The target is a bacterial 3-dehydroquinate dehydratase.

Target sequence: MTKKILIINGPNLEMLGKRDKSKYGDFSLDNLMTMLSDEASKLGCEVEFFQNNIEGEIINKINSLDDSYDGIIINPGGLTHTSVSLHDSLEIKQFPKIEVHISNIYSREEFRHKSIIVHACTSSVVGMGSSGYLYALRHIVSL

Starting binder: MTAEEAEETAIRLYELSKPKPGVRSKLEIIADGGNFAVIFTKIPDPNATPPTVEEFAEKVREKIKEAKEKQ

Every structure and every effect on binding described here comes from computation rather than experiment.

## Candidate 1

Q: On the binder's first helix, Glu5 touches target Ser107, and Leu13 touches target Tyr106, Val118 and Ser124. On its second strand, Ile39 meets target Val125, Met128 and Tyr135. What does Glu5Gln/Leu13Tyr/Ile39Glu do?

A: Predicted affinity falls sharply, and no reliable complex emerges. Placing a charge on a hydrophobic patch is a plausible cause, though the mutations act together.

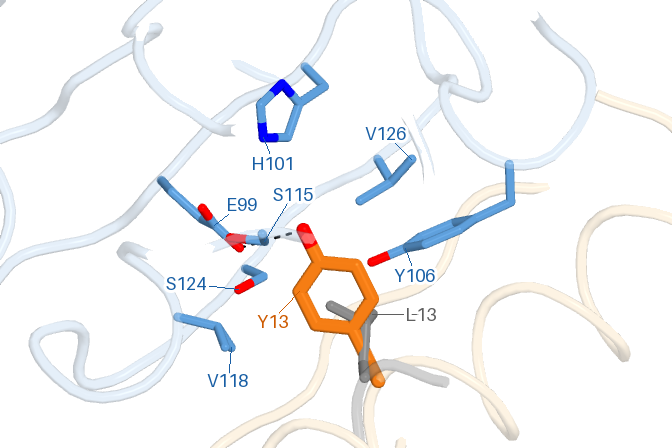
Leu13Tyr near target Glu99, Tyr106 and Val118, with the old side chain gray, the new one orange and target residues blue. Each close-up shows one of several predicted models, with close polar atoms joined by dashes; the text follows the consensus of the predictions, so the two can differ.

## Candidate 2

Q: Near Leu13 and its largely nonpolar contacts, binder Leu16 rests on target Ser115. Lys42, on the second strand, hydrogen-bonds to the backbone of target Val118, His119 and Cys121 and pairs with Thr122. How does Leu13Lys/Leu16Arg/Lys42Ser fare?

A: It underperforms badly in silico, with no dependable binding mode. Burying a lysine and shortening side chain 42 could both be costly.

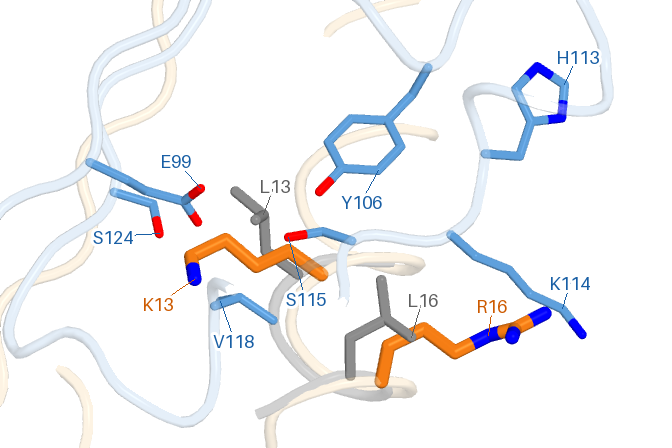
Leu13Lys/Leu16Arg, laid onto the parent's pose, near target Tyr106, Ser115 and Val118.

## Candidate 3

Q: Binder Thr9, in the helix, hydrogen-bonds to target Asn104 and touches Tyr106 and Val126, while loop residue Lys18 lies against target His119. What follows from Thr9Ile/Lys18Pro?

A: Predicted binding is reduced. Ile9 keeps those neighbours without the hydrogen bond, and Pro18 has no lasting target contact. Helix contacts with target Ser107, Ser115 and Val118 also disappear, suggesting a shift that either mutation might cause.

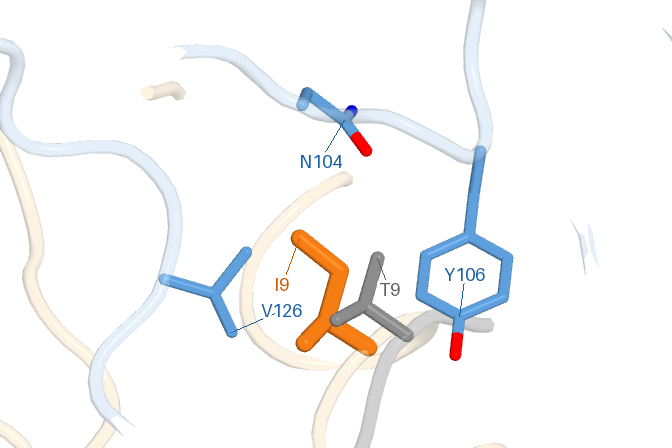
Thr9Ile beside target Asn104, Tyr106 and Val126.

## Candidate 4

Q: What about Leu13Tyr alone, where the binder's leucine meets target Tyr106, Val118 and Ser124?

A: Predicted affinity falls. The tyrosine touches more of the target and hydrogen-bonds to its Glu99, but binder Leu16 loses target Ser115. The larger ring may crowd its neighbour.

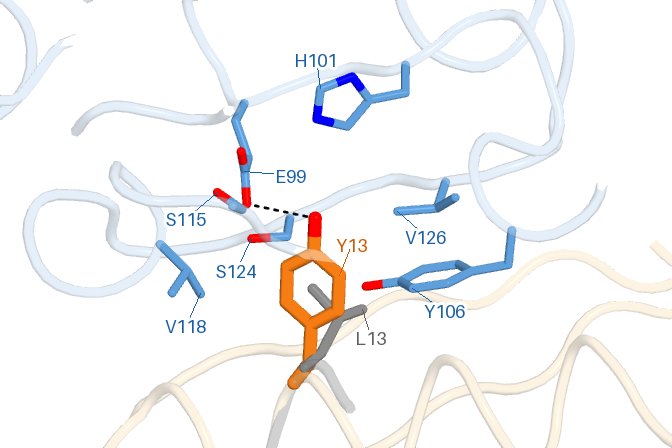
Leu13Tyr among target Glu99, Tyr106, Ser115 and Ser124.

## Candidate 5

Q: Binder Val38 and Phe40 pair, backbone to backbone, with target strand residues Val126 and Ser124. What happens with Val38Tyr/Phe40His?

A: Predicted binding is greatly reduced, and the binder's placement becomes uncertain. Although these bonds use the backbone, the side chains may help hold the strand in shape.

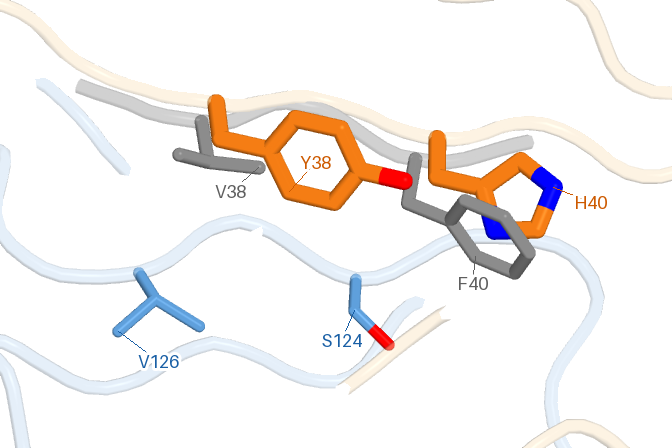
Val38Tyr/Phe40His opposite target Ser124 and Val126.

## Candidate 6

Q: Binder Ile39 covers target Val125, Met128 and Tyr135. Does moving its branch point, through Ile39Leu, matter?

A: This candidate underperforms in silico. Leu39 touches target His139 instead, probably leaving the hydrophobic patch poorly covered even though binder Ile30 now reaches target Tyr135.

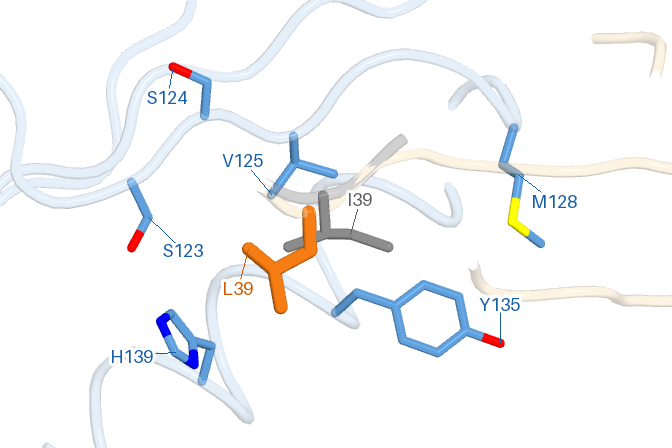
Ile39Leu near target Val125, Met128, Tyr135 and His139.

## Candidate 7

Q: Binder Lys42 bonds to the backbone of target Val118, His119 and Cys121. What is the effect of Lys42Leu?

A: Predicted affinity falls steeply, leaving no credible complex. Lysine's ammonium group likely suits the carbonyls exposed where a target helix ends, and leucine's side chain cannot donate hydrogen bonds.

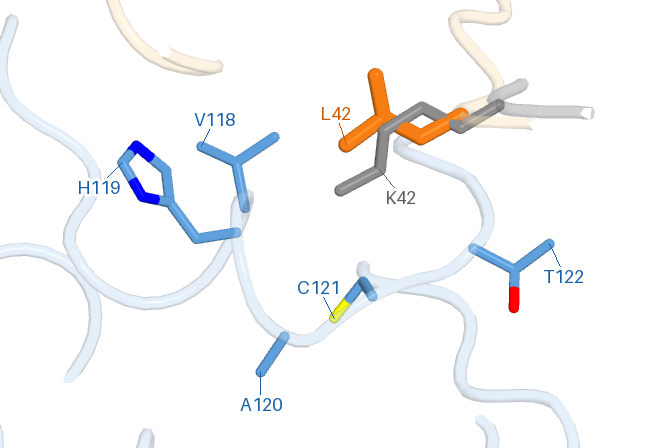
Lys42Leu beside target Val118, His119 and Cys121.

## Candidate 8

Q: Leu16, on the binder's helix, leans on target Ser115. How does Leu16Gln compare?

A: It outperforms the starting design in silico and becomes the parent. Gln16 hydrogen-bonds to target Tyr106 and the backbone of His113 and Ser115, and also touches Lys114. Its amide appears to satisfy polar groups that leucine cannot.

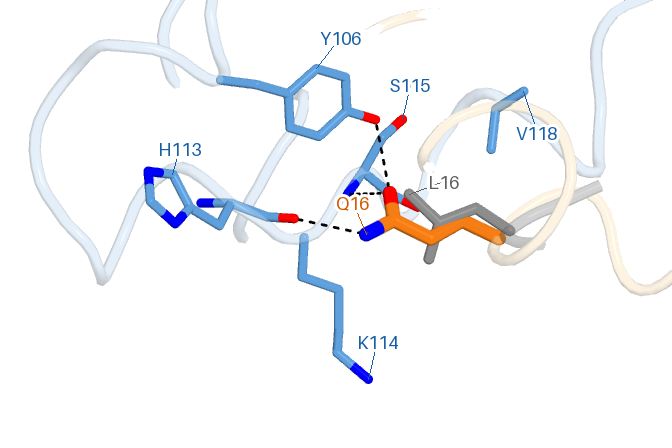
Leu16Gln among target Tyr106, His113, Lys114 and Ser115.

## Candidate 9

Q: Glu28, on the binder's first strand, hydrogen-bonds to target Tyr135, while Lys42 holds the target backbone around His119. What does Glu28Phe/Lys42Tyr bring?

A: Predicted binding is much reduced, with no trustworthy arrangement of the pair. Given candidate 7, losing the lysine is probably explanation enough.

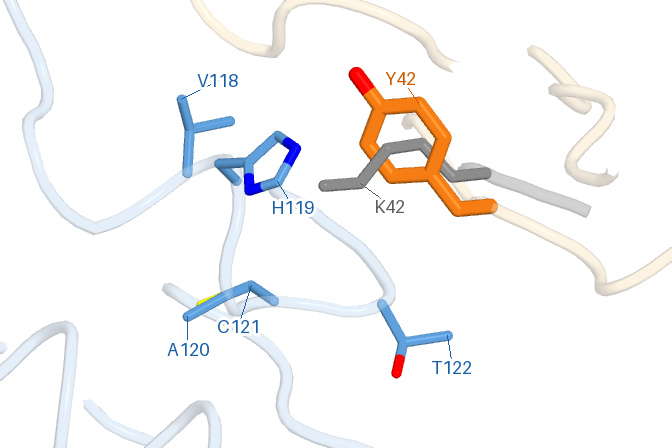
Lys42Tyr near target Val118, His119 and Cys121.

## Candidate 10

Q: On the binder's second strand, Phe36 grazes target Gly127 and Ala37 touches target Met128. What comes of Phe36Tyr/Ala37Leu?

A: Predicted affinity rises, and both mutations carry forward. Leu37 spans target Val125, Met128 and Tyr135, while Tyr36 stays peripheral and binder Glu28 loses its hydrogen bond. Fuller hydrophobic packing is the likely gain, though neither mutation is tested alone.

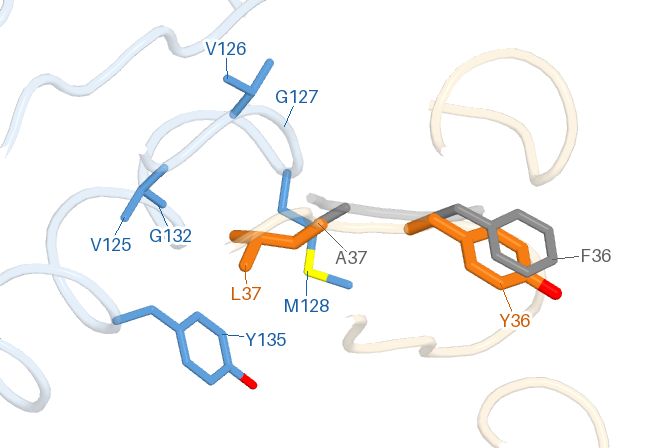
Phe36Tyr/Ala37Leu by target Val125, Gly127, Met128 and Tyr135.

## Candidate 11

Q: In the binder's helix, Glu8 brushes target Tyr106 and Thr9 bonds to target Asn104; on the strand, Leu37 covers the hydrophobic patch. How does Glu8Arg/Thr9Val/Leu37Val do?

A: In silico, it underperforms by a wide margin. Arg8 finds no stable partner, Val9 loses target Asn104, and Val37 loses target Val125 and Met128. Valine may be too short at 37, but the other mutations could contribute.

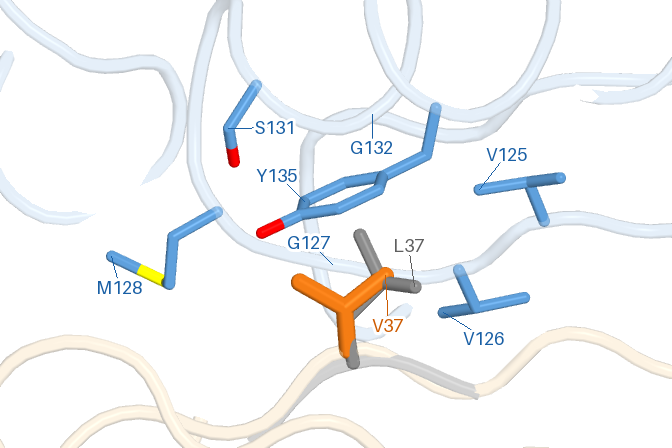
Leu37Val near target Val125, Met128 and Tyr135.

## Candidate 12

Q: On the binder's strands, Glu28 skims target His139, Ile30 touches target Tyr135, and Phe40 pairs with target Ser124. What results from Glu28Gln/Ile30Val/Phe40Asn?

A: Predicted binding is essentially unchanged, so the parent stays. Gln28 and Val30 keep similar contacts, Asn40 makes a backbone bond to target Ser123, and binder Val38 loses its pairing. The contacts do not explain why that costs so little.

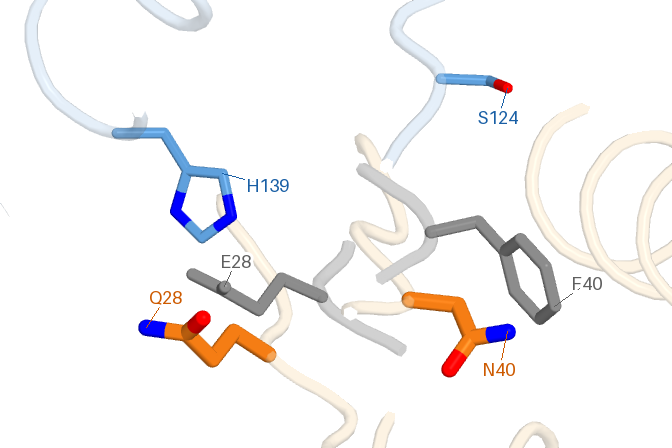
Glu28Gln/Phe40Asn with target Ser124 and His139.

## Candidate 13

Q: Binder Ala31, on the first strand, scarcely reaches target Met128, and Val38 pairs with target Val126. What about Ala31Ile/Val38Asp?

A: Predicted affinity falls a long way, and the binder has no well-defined position. Aspartate is a poor strand former and may disturb the pairing, although added bulk at 31 could also matter.

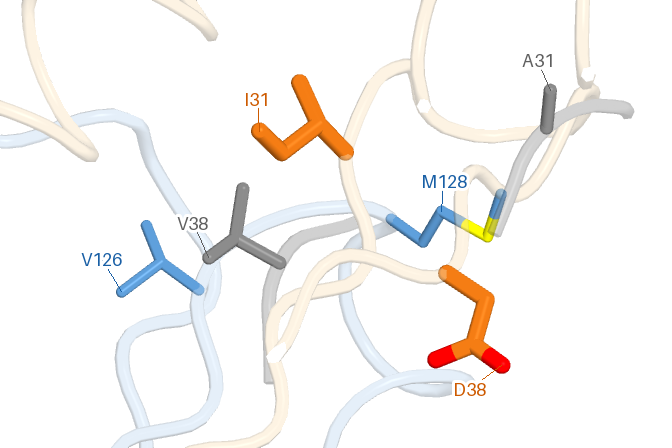
Ala31Ile/Val38Asp, laid onto the parent's pose, near target Val126 and Met128.

## Candidate 14

Q: Binder Thr9 bonds to target Asn104. On the second strand, Asn35 grazes target Met128, and Ile39 now touches target Val125 and His139. How does Thr9Ile/Asn35Glu/Ile39Leu fare?

A: Predicted binding is improved, making this the parent. Ile9 lies against target Asn104, Tyr106 and Val126, while binder Glu5 takes up hydrogen bonding to that asparagine. Glu35 stays marginal, and Leu39 touches only target His139.

Thr9Ile and Ile39Leu both appear in earlier losing candidates. Perhaps Leu37 now covers the patch that Leu39 vacates, but no single mutation can be credited.

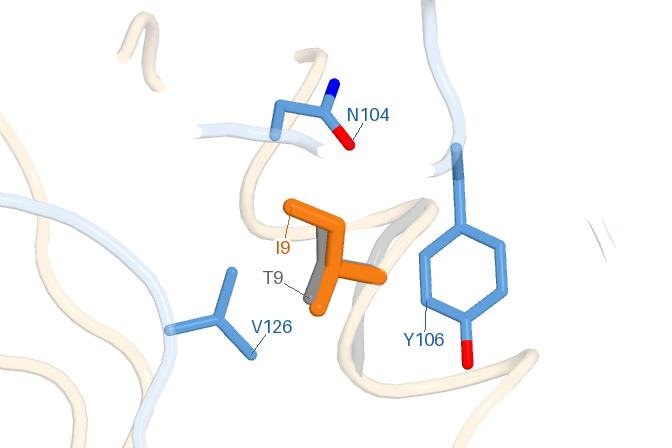
Thr9Ile with target Asn104, Tyr106 and Val126.

## Candidate 15

Q: Binder helix residues Ile9 and Arg12 both touch target Tyr106, and Ile9 also meets target Asn104 and Val126. What does Ile9Val/Arg12Gln do?

A: It leaves predicted binding about unchanged and is not kept. Val9 loses target Asn104, and binder Gln16 loses its bond to target Tyr106. Both new residues still touch that ring, which may suffice.

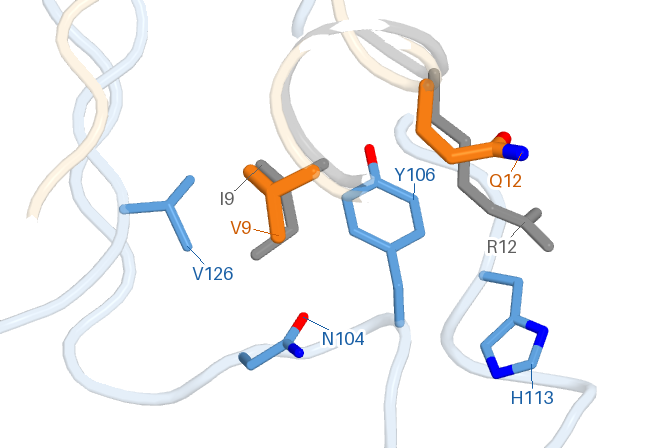
Ile9Val/Arg12Gln near target Asn104, Tyr106, His113 and Val126.

## Candidate 16

Q: Binder Ile9 sits by target Tyr106, Leu39 touches target His139, and Thr41, further along the strand, hydrogen-bonds to target Ser123 and His139. What follows from Ile9Val/Leu39Met/Thr41Arg?

A: The combination underperforms in silico. Val9 keeps its neighbours and Met39 adds target Val125, but Arg41 merely touches target His139. Losing threonine's hydrogen bonds is a plausible cause, though not an isolated one.

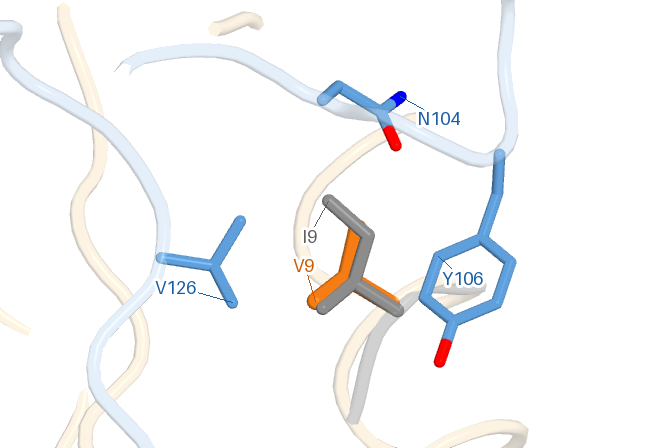
Ile9Val beside target Asn104, Tyr106 and Val126.

## Candidate 17

Q: Binder helix residue Ser17 brushes target Val118 and His119, Leu37 covers the hydrophobic patch, and Lys42 bonds to the backbone of target Val118 and Cys121. What happens with Ser17Lys/Leu37Ala/Lys42His?

A: Predicted affinity falls sharply. Lys17 takes over those bonds, His42 retains only its backbone pairing with target Thr122, and Ala37 reaches only target Met128. The relocated lysine apparently cannot offset the combined losses.

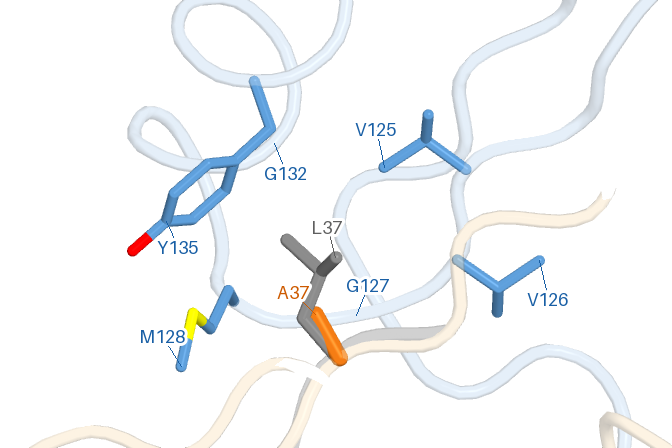
Leu37Ala near target Val125, Gly127, Met128 and Tyr135.

## What this target wants

Candidate 14 is the best overall. It carries Thr9Ile/Leu16Gln/Asn35Glu/Phe36Tyr/Ala37Leu/Ile39Leu and far outperforms the starting design in silico, with a confidently predicted interface.

Final binder: MTAEEAEEIAIRLYEQSKPKPGVRSKLEIIADGGEYLVLFTKIPDPNATPPTVEEFAEKVREKIKEAKEKQ

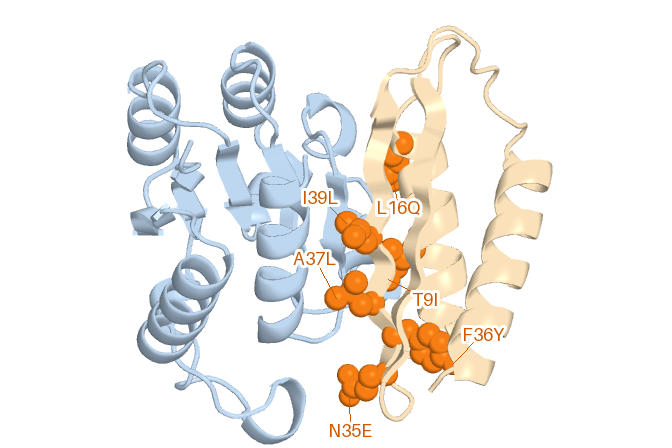
The final complex, with the target pale blue, the binder pale orange and side chains that differ from the start as orange spheres.

The predictions favor a binder strand that pairs with target Val126 and Ser124 through positions 38 and 40. At one end, they favor leucine at 37 over target Val125, Met128 and Tyr135. At the other, they favor lysine at 42 against the target backbone, and probably threonine at 41 for target Ser123 and His139.

On the binder's helix, they favor glutamine at 16 for the polar groups around target Tyr106 and Ser115, leucine over tyrosine at 13, and a branched side chain such as isoleucine at 9.

They argue against replacing Lys42 and, on the evidence of combined mutations, against shrinking Leu37 or placing charges at binder positions 13, 38 or 39. Leucine at 39 appears acceptable once another side chain covers the hydrophobic patch.